Side-chain replacements in a minibinder against an Aquimarina DUF3887 protein

The target was a DUF3887 domain-containing protein from Aquimarina.

Target sequence: MKYLILLFTCFTIQYGVAQDASTYESTTKTFLENFNAQDVNAIFEMYTLEMQESMTKEGVSNFINGCYGQFGNMKNITFVETAEGVYSYKVTFDKATLGMDLQLNADGKISTIQFQEL

Starting binder sequence: MKFLKKFFLIAIPKKDPDLIARMKAVQERRVRKYAPEEERPEYLELVDKYFQEVKEEGGFYPFSELN

Computed backbone of the complex, before any changes:
Amino acid sequence: MKYLILLFTCFTIQYGVAQDASTYESTTKTFLENFNAQDVNAIFEMYTLEMQESMTKEGVSNFINGCYGQFGNMKNITFVETAEGVYSYKVTFDKATLGMDLQLNADGKISTIQFQEL
Amino acid sequence: MKFLKKFFLIAIPKKDPDLIARMKAVQERRVRKYAPEEERPEYLELVDKYFQEVKEEGGFYPFSELN
């Protein structure tokens, strides 16, 4: 009840909450597919334009190929929680399980992604 | 499992200080929740240093560079 009252007047247009959750789900699925294919170009295109300007495909390649070599395929991405507007997941690889923090912009592009050990 | 692990990658635009602050808060929350009490100050200091570097340089930390 407390969430309904507090959010109702501020979120009369509730597009962001429902659409963001659906967009996050489809984005994590696409990322998993591109990661397992080692498709660096596809992953690079998932980033915002701002990130594309500040990053290099070589850096993305080193990350993707490094993670793939060390941990294998991503098998599963499971939602854990949302905190501070950031979606957090448990990502199960062939050889490890990591945490993943994700934020998308309004266009559904990755504005931040961070992996860490749980 | 041990909380002594490193951050592997962050991809964050330099020009979004609110997003950087939120990502930092997520990591601080993890440290307070999961890190042994004796190690919390050290890990919070690492989080501060890491996100200060993110603010100054932004971008992408490759996996090989973090190990």
């Amino acid at each position: 009840m407390k969430y309904l009252i507090l959010l109702f007047t501020c979120f009369t247009i509730q597009y962001g909450v429902a659409q963001d959750a659906s967009t996050y789900e489809s984005t994590t699925k696409t990322f998993l597919e591109n990661f397992n294919a080692q498709d660096v170009n596809a992953i690079f295109e998932m980033y915002t334009l701002e990130m594309q300007e500040s990053m290099t495909k070589e850096g993305v390649s080193n990350f993707i190929n490094g993670c793939y070599g060390q941990f294998g395929n991503m098998k599963n991405i499971t939602f854990v929680e949302t905190a501070e507007g950031v979606y957090s997941y448990k990502v199960t690889f062939d050889k490890a399980t990591l945490g993943m923090d994700l934020q998308l912009n309004a266009d559904g592009k990755i504005s931040t992604i961070q992996f860490q050990e749980l | 499992m041990k909380f002594l692990k490193k951050f592997f990658l962050i991809a964050i635009p330099k020009k979004d200080p609110d997003l950087i602050a939120r990502m930092k808060a997520v990591q601080e929350r993890r440290v307070r929740k999961y890190a042994p009490e004796e190690e919390r100050p050290e890990y919070l200091e690492l989080v501060d240093k890491y996100f200060q570097e993110v603010k100054e340089e932004g971008g992408f930390y490759p996996f090989s560079e973090l190990n």

All structures and effects on binding described here were computed with a model rather than measured.

Step 1. The starting binder, as the first parent, received three replacements: methionine 1 to isoleucine, alanine 11 to phenylalanine and leucine 19 to glutamate. The variant ranked about level with it and was not kept. In the parent, strand residue Ala11 touched target Met55 and paired its backbone with target Ile113, while Leu19, in the first helix, lay against target Gln103, Ser111 and Thr112. The variant could not be placed reliably, leaving its contacts unknown.

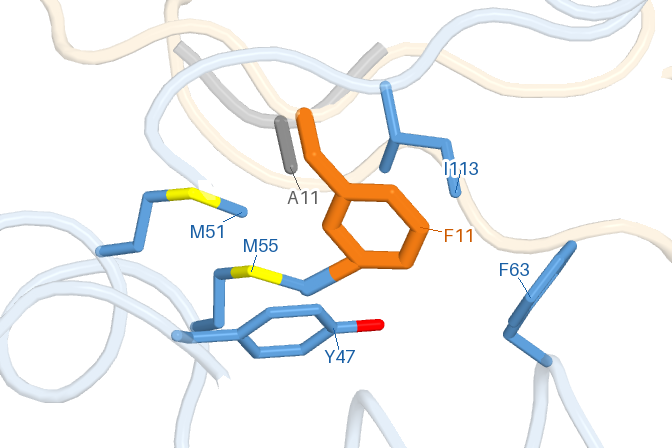
Binder alanine 11 to phenylalanine, with the old side chain gray, the new one orange, and target residues including Met51, Met55 and Ile113 blue. Each close-up shows one of several predicted models, with close polar atoms joined by dashes; the discussion ignores those that don't recur across predictions.

Step 2. Changing binder phenylalanine 7 to tyrosine, leucine 9 to phenylalanine and methionine 23 to arginine decreased predicted affinity, and the parent stood. Its Phe7 had contacted target Gln114, its Leu9 target Phe63, and its Met23 target Val86, Asp101, Thr112 and Gln114. Arginine may have been hard to bury on that partly nonpolar patch, but no dependable pose emerged and no single replacement could be blamed.

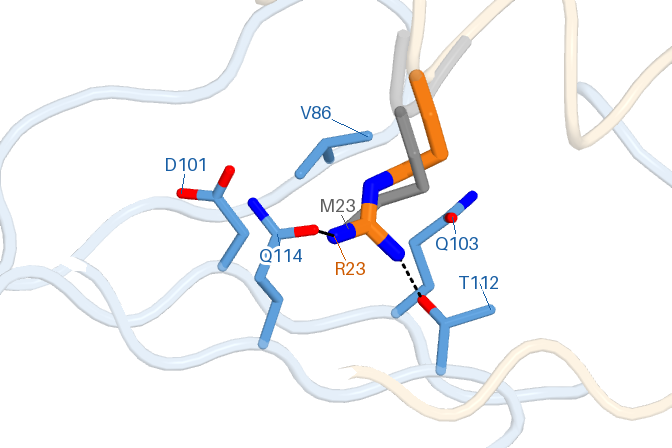
Binder methionine 23 to arginine, with target Val86, Asp101, Thr112 and Gln114.

Step 3. With leucine 19 changed to lysine and lysine 33 to glutamate, the binder scored above the parent, and both replacements were kept. Lys19 retained the packing against target Gln103, Ser111 and Thr112 and added a backbone-mediated hydrogen bond with Gln103. Lysine can pack through its hydrocarbon stem while offering a polar tip. Binder position 33, in the same helix, had no persistent contact before or after, although its charge reversal may have contributed.

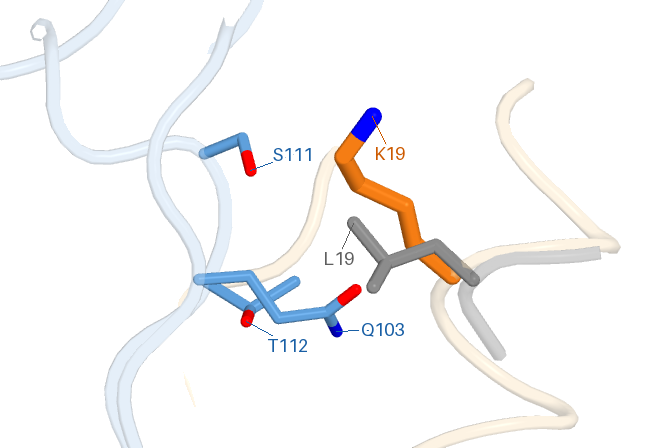
Binder leucine 19 to lysine, with target Gln103, Ser111 and Thr112.

Step 4. The binder replacements lysine 2 to arginine and phenylalanine 3 to tryptophan left predicted affinity essentially unchanged and were dropped. The original loop residues only grazed the target's C-terminal end, and neither larger side chain found a lasting partner.

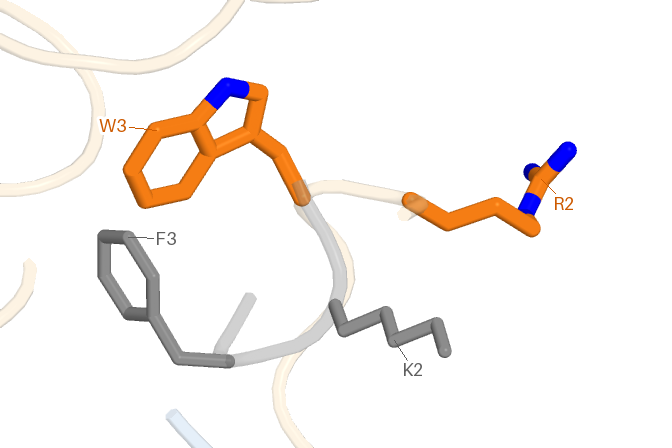
Binder lysine 2 to arginine and phenylalanine 3 to tryptophan, with the old binder overlaid on the new pose and no target residue near enough to draw.

Step 5. Binder isoleucine 10 to threonine, isoleucine 12 to threonine and proline 13 to alanine together ranked higher, giving a new parent. The isoleucines had simply rested on target Gln114 and Thr112. The threonines preserved this packing and added hydrogen bonds, Thr10 to target Gln114 and Thr12 to target Thr112 and the Ser111 backbone. Ala13, like the proline, touched target Glu50 and Met51. Hydroxyl groups plausibly suited the polar face of the target strand, although their effect was not isolated.

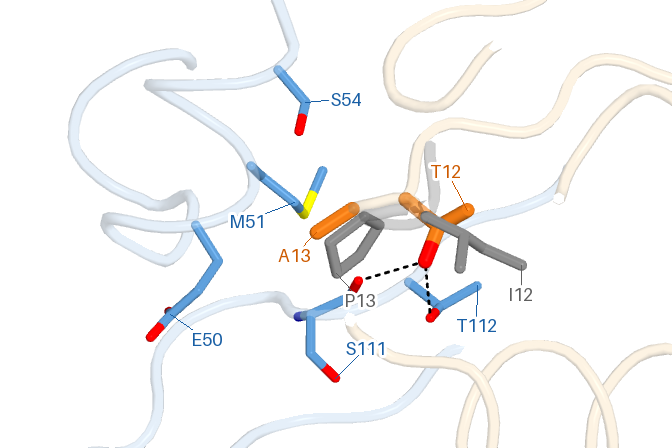
Binder proline 13 to alanine and isoleucine 12 to threonine, with target Glu50, Met51, Ser111 and Thr112.

Step 6. A binder combining threonine 10 to isoleucine, alanine 25 to histidine and glutamine 27 to isoleucine underperformed the parent in silico and was discarded. Ile10 contacted target Phe63, Ile113 and Phe115 but gave up the hydrogen bond to Gln114. In the binder helix, Ile27 could not reproduce glutamine's bond to target Asp101, and His25 scarcely reached target Glu84, where alanine had packed. The polar losses may have outweighed the new nonpolar contacts.

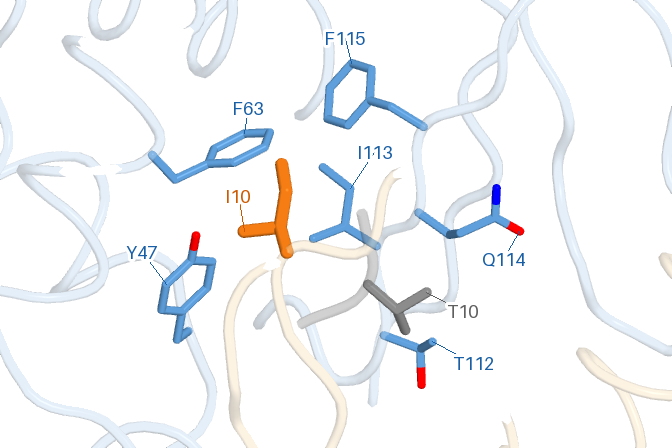
Binder threonine 10 to isoleucine, with target Phe63, Ile113, Gln114 and Phe115.

Step 7. Binder glutamine 27 to asparagine, made alone, scored below the parent and was not adopted. The shorter amide hydrogen-bonded to target Gln114 instead of Asp101, and packing was lost elsewhere, including that of binder Thr10 against target Gln114. In this background the change of partner appeared to be a poor trade.

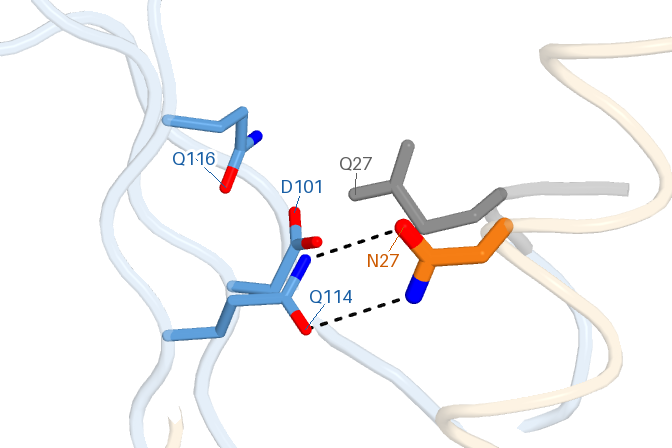
Binder glutamine 27 to asparagine, with target Asp101, Gln114 and Gln116.

Step 8. When binder leucine 4 was changed to glycine, valine 26 to leucine and glycine 59 to aspartate, predicted affinity decreased, so the parent was retained. Leu26 met the same target residues as valine, Glu84 and Val86, gaining no partner for its extra bulk. Binder loop positions 4 and 59 had been marginal to the interface. The contacts offered no clear explanation, though moving glycines in or out can alter loop conformation.

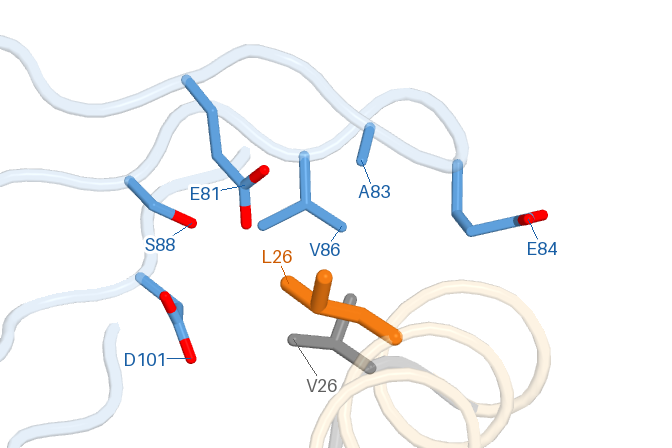
Binder valine 26 to leucine, with target Ala83, Glu84 and Val86.

Step 9. The binder replacements leucine 9 to alanine, methionine 23 to leucine and glutamine 27 to asparagine outperformed the parent in silico and were all carried forward. Ala9 still touched target Phe63 and paired with the Phe115 backbone. Leu23 covered target Asp101, Thr112 and Gln114 but no longer Val86 or Gln103, and binder Val26 gained contact with target Ala83. Asn27 again bonded to target Gln114. Since asparagine alone had been unfavorable, its companions presumably either offset its cost or accommodated it better.

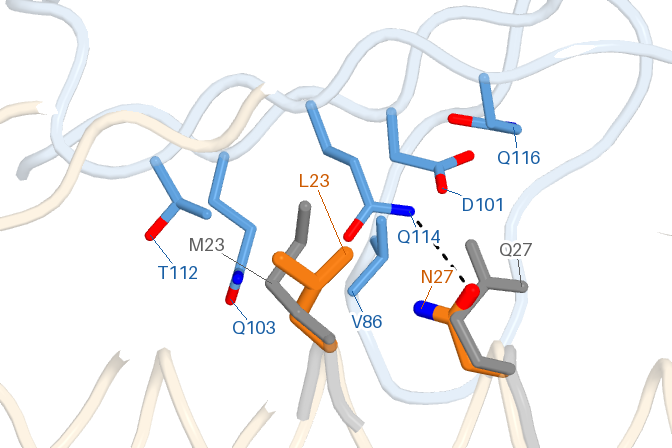
Binder methionine 23 to leucine and glutamine 27 to asparagine, with target Asp101, Thr112 and Gln114.

Step 10. Converting binder phenylalanine 7 to isoleucine and phenylalanine 8 to isoleucine increased predicted affinity, and this design became the parent. Both rings had been packing only against target Gln116. Ile7 instead met target Gln114, while Ile8 contacted target Leu98, Phe115, Gln116 and Glu117 and restored a backbone hydrogen bond with Phe115 that had disappeared in step 5. Beta-branched residues favor extended backbones, which may have improved the strand pairing here.

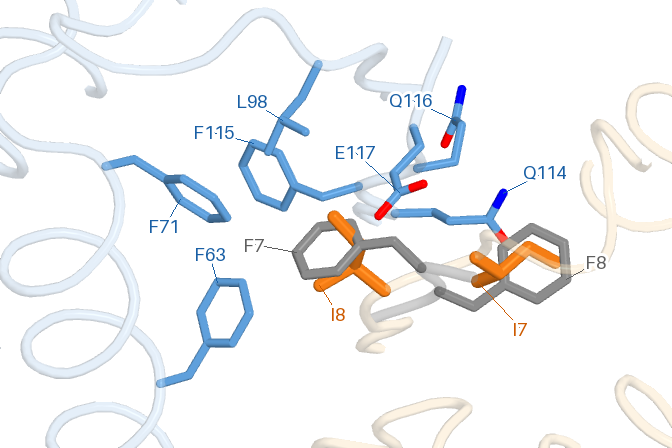
Binder phenylalanines 7 and 8 to isoleucine, with target Leu98, Gln114, Phe115, Gln116 and Glu117.

Step 11. Binder threonine 12 to tyrosine ranked lower and was set aside. Either loop residue lay against target Thr112, and neighboring binder residues even gained contacts, so the contacts did not account for the decline. A large ring may simply have fitted this site less comfortably.

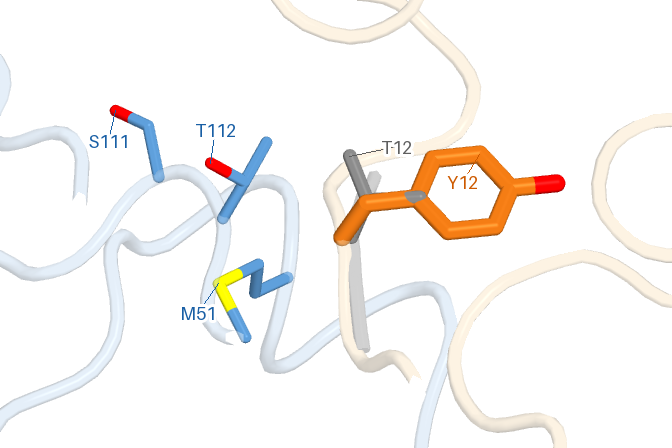
Binder threonine 12 to tyrosine, with target Met51, Ser111 and Thr112.

Step 12. A binder carrying phenylalanine 3 to tryptophan, alanine 13 to tyrosine and lysine 14 to histidine scored below the parent, which remained in place. Tyr13 kept target Glu50 but exchanged Met51 for Ser54, His14 lacked the backbone-mediated hydrogen bond between Lys14 and target Ser54, and Trp3 found no stable contact. Disturbance of the loop beside this target helix was a possible cause.

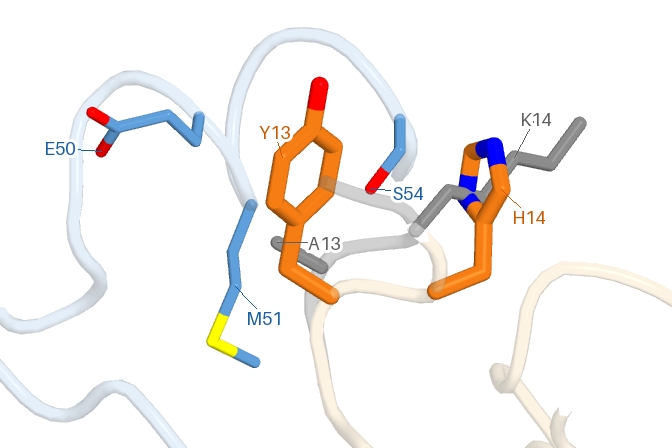
Binder alanine 13 to tyrosine and lysine 14 to histidine, with target Glu50, Met51 and Ser54.

Step 13. Changing binder lysine 19 to asparagine decreased predicted affinity, and lysine was retained. Asn19 preserved the interactions with target Gln103 and hydrogen-bonded to target Ser111 rather than packing against it. An added hydrogen bond was thus not enough, suggesting that lysine's length or charge mattered.

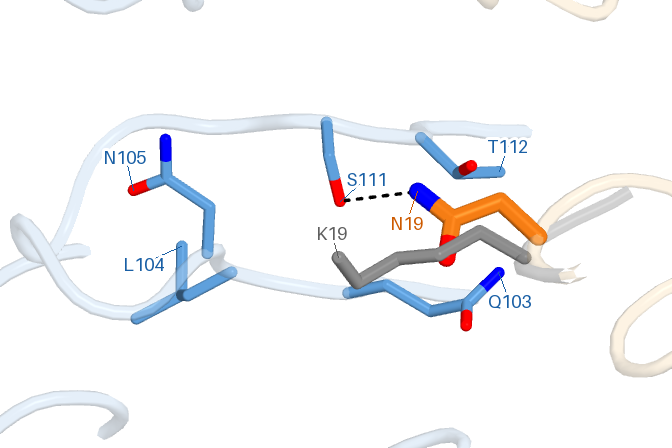
Binder lysine 19 to asparagine, with target Gln103, Asn105 and Ser111.

Step 14. Binder alanine 11 to leucine scored on a par with the parent and was not taken forward. Leu11 maintained backbone pairing with target Ile113 and added packing against target Met55 and Ile113. This nonpolar site apparently tolerated leucine without rewarding it.

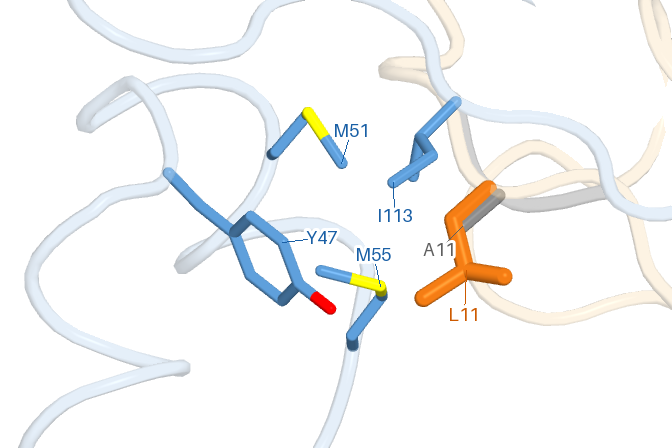
Binder alanine 11 to leucine, with target Tyr47, Met51, Met55 and Ile113.

Step 15. With isoleucine 7 changed to serine, lysine 14 to glutamate and phenylalanine 51 to tyrosine, the binder ranked far lower and was rejected. Ser7 lost the packing against target Gln114, and Glu14 the bond to target Ser54. Tyr51, in the second helix, gained a hydrogen bond to target Gln114 while binder Asn27 lost its own, hinting at competition. Glu14 may also have been repelled by target Glu50, but these effects could not be separated.

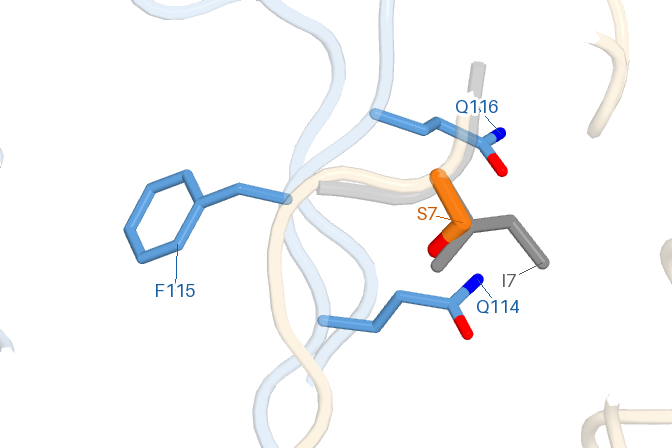
Binder isoleucine 7 to serine, with target Gln114, Phe115 and Gln116.

Step 16. Binder proline 17 to aspartate outperformed the parent in silico and was kept. Neither residue consistently touched the target, so the benefit was presumably indirect. Aspartate is often favorable near the start of a helix, where this one sat. Further along, binder Arg22 gained packing against target Glu84 and a hydrogen bond to its backbone, although contacts with target Ala83, Ser111 and Thr112 were lost elsewhere.

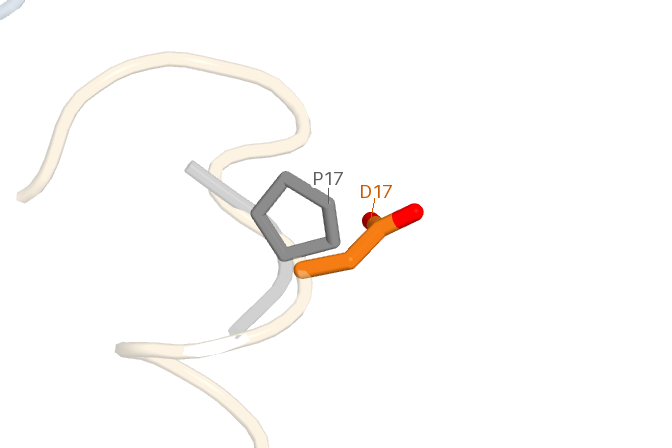
Binder proline 17 to aspartate, with no target residue near enough to draw.

Step 17. Changing binder alanine 11 to valine sharply decreased predicted affinity, and alanine stayed. Val11 kept the backbone pairing and added packing against target Met51, Met55 and Ile113, but binder Ile8 and Arg22 lost packing against target Glu117 and Glu84, respectively. These shifts hardly explained so large a drop. Because leucine had been tolerated, branching close to the backbone was a likelier problem than size.

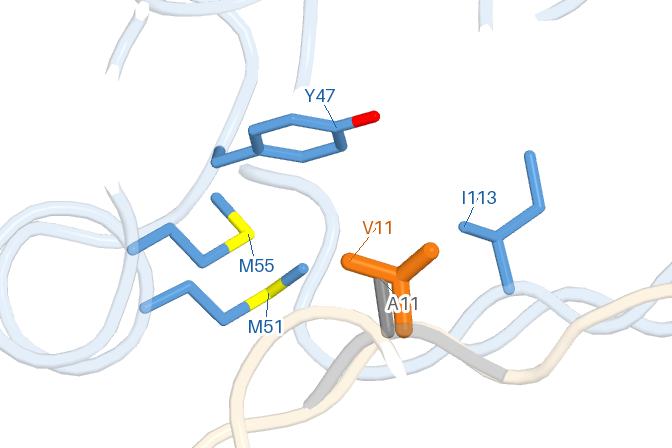
Binder alanine 11 to valine, with target Tyr47, Met51, Met55 and Ile113.

Step 18. Binder phenylalanine 60 to isoleucine scored above the parent and was adopted. From the binder's second strand, the ring had been contacting only target Phe63, whereas isoleucine reached target Met55, Val60 and Phe63. The compact aliphatic side chain seemed to fit this hydrophobic patch better than a flat ring.

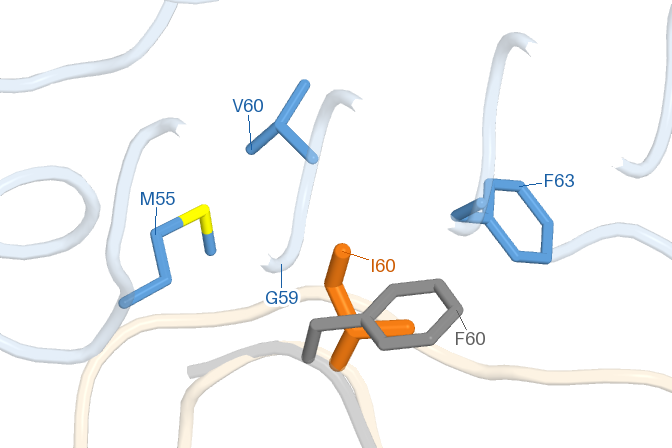
Binder phenylalanine 60 to isoleucine, with target Met55, Gly59, Val60 and Phe63.

Step 19. Binder lysine 14 to glutamate, combined with arginine 30 to tyrosine, greatly underperformed the parent in silico and was discarded. In the parent, helix residue Arg30 formed a salt bridge with target Asp101 and a hydrogen bond with target Ser88, while Lys14 bonded to target Ser54. No trustworthy pose was obtained for the variant. Tyrosine could not have supplied the salt bridge, but Glu14 had also featured in the large decline of step 15, so either replacement may have been responsible.

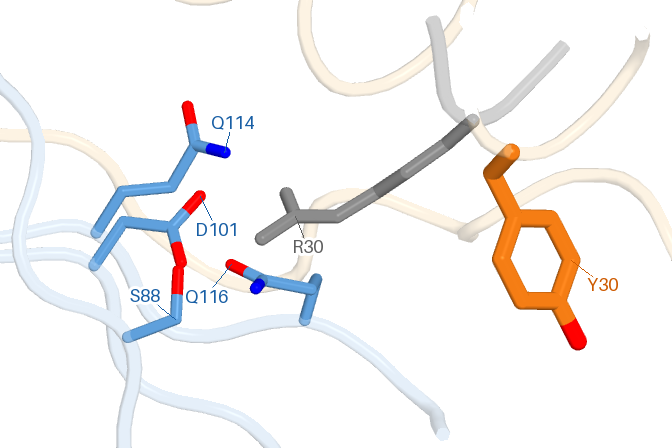
Binder arginine 30 to tyrosine, with target Ser88, Asp101, Gln114 and Gln116.

The best design overall came from step 18. It ranked far higher than the starting binder, and its interface was predicted with confidence.

Final binder sequence: MKFLKKIIATATAKKDDDKIARLKAVNERRVREYAPEEERPEYLELVDKYFQEVKEEGGIYPFSELN

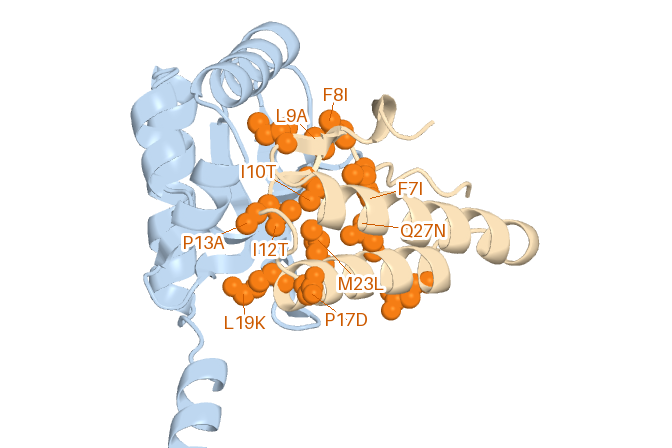
The final complex, with the target pale blue, the binder pale orange and side chains differing from the start as orange spheres.

The predictions favored a binder that paired its backbone, through residues 6, 8, 9 and 11, with target Ile113, Phe115 and Glu117. Along this segment they favored isoleucine at binder positions 7 and 8, alanine at 9, 11 and 13, and threonine at 10 and 12 to hydrogen-bond with target Gln114 and Ser111. Most of these preferences emerged from grouped replacements. Isoleucine at binder position 60, against target Met55, Val60 and Phe63, was favored on its own.

In the binder's first helix, the favored arrangement had aspartate at 17, lysine at 19 against target Gln103, leucine at 23 together with asparagine at 27 beside target Gln114, and a compact valine at 26 against target Val86. Binder Arg22, Arg29 and Arg30 met the acidic target residues Glu84, Glu81 and Asp101, respectively, the latter two through salt bridges.

Single replacements in the binder argued against valine at 11, tyrosine at 12, asparagine at 19, and asparagine at 27 without its accompanying changes. With less certain attribution, the predictions also disfavored serine at 7, glutamate at 14 and removal of Arg30. Added bulk or an extra contact did not reliably increase predicted affinity.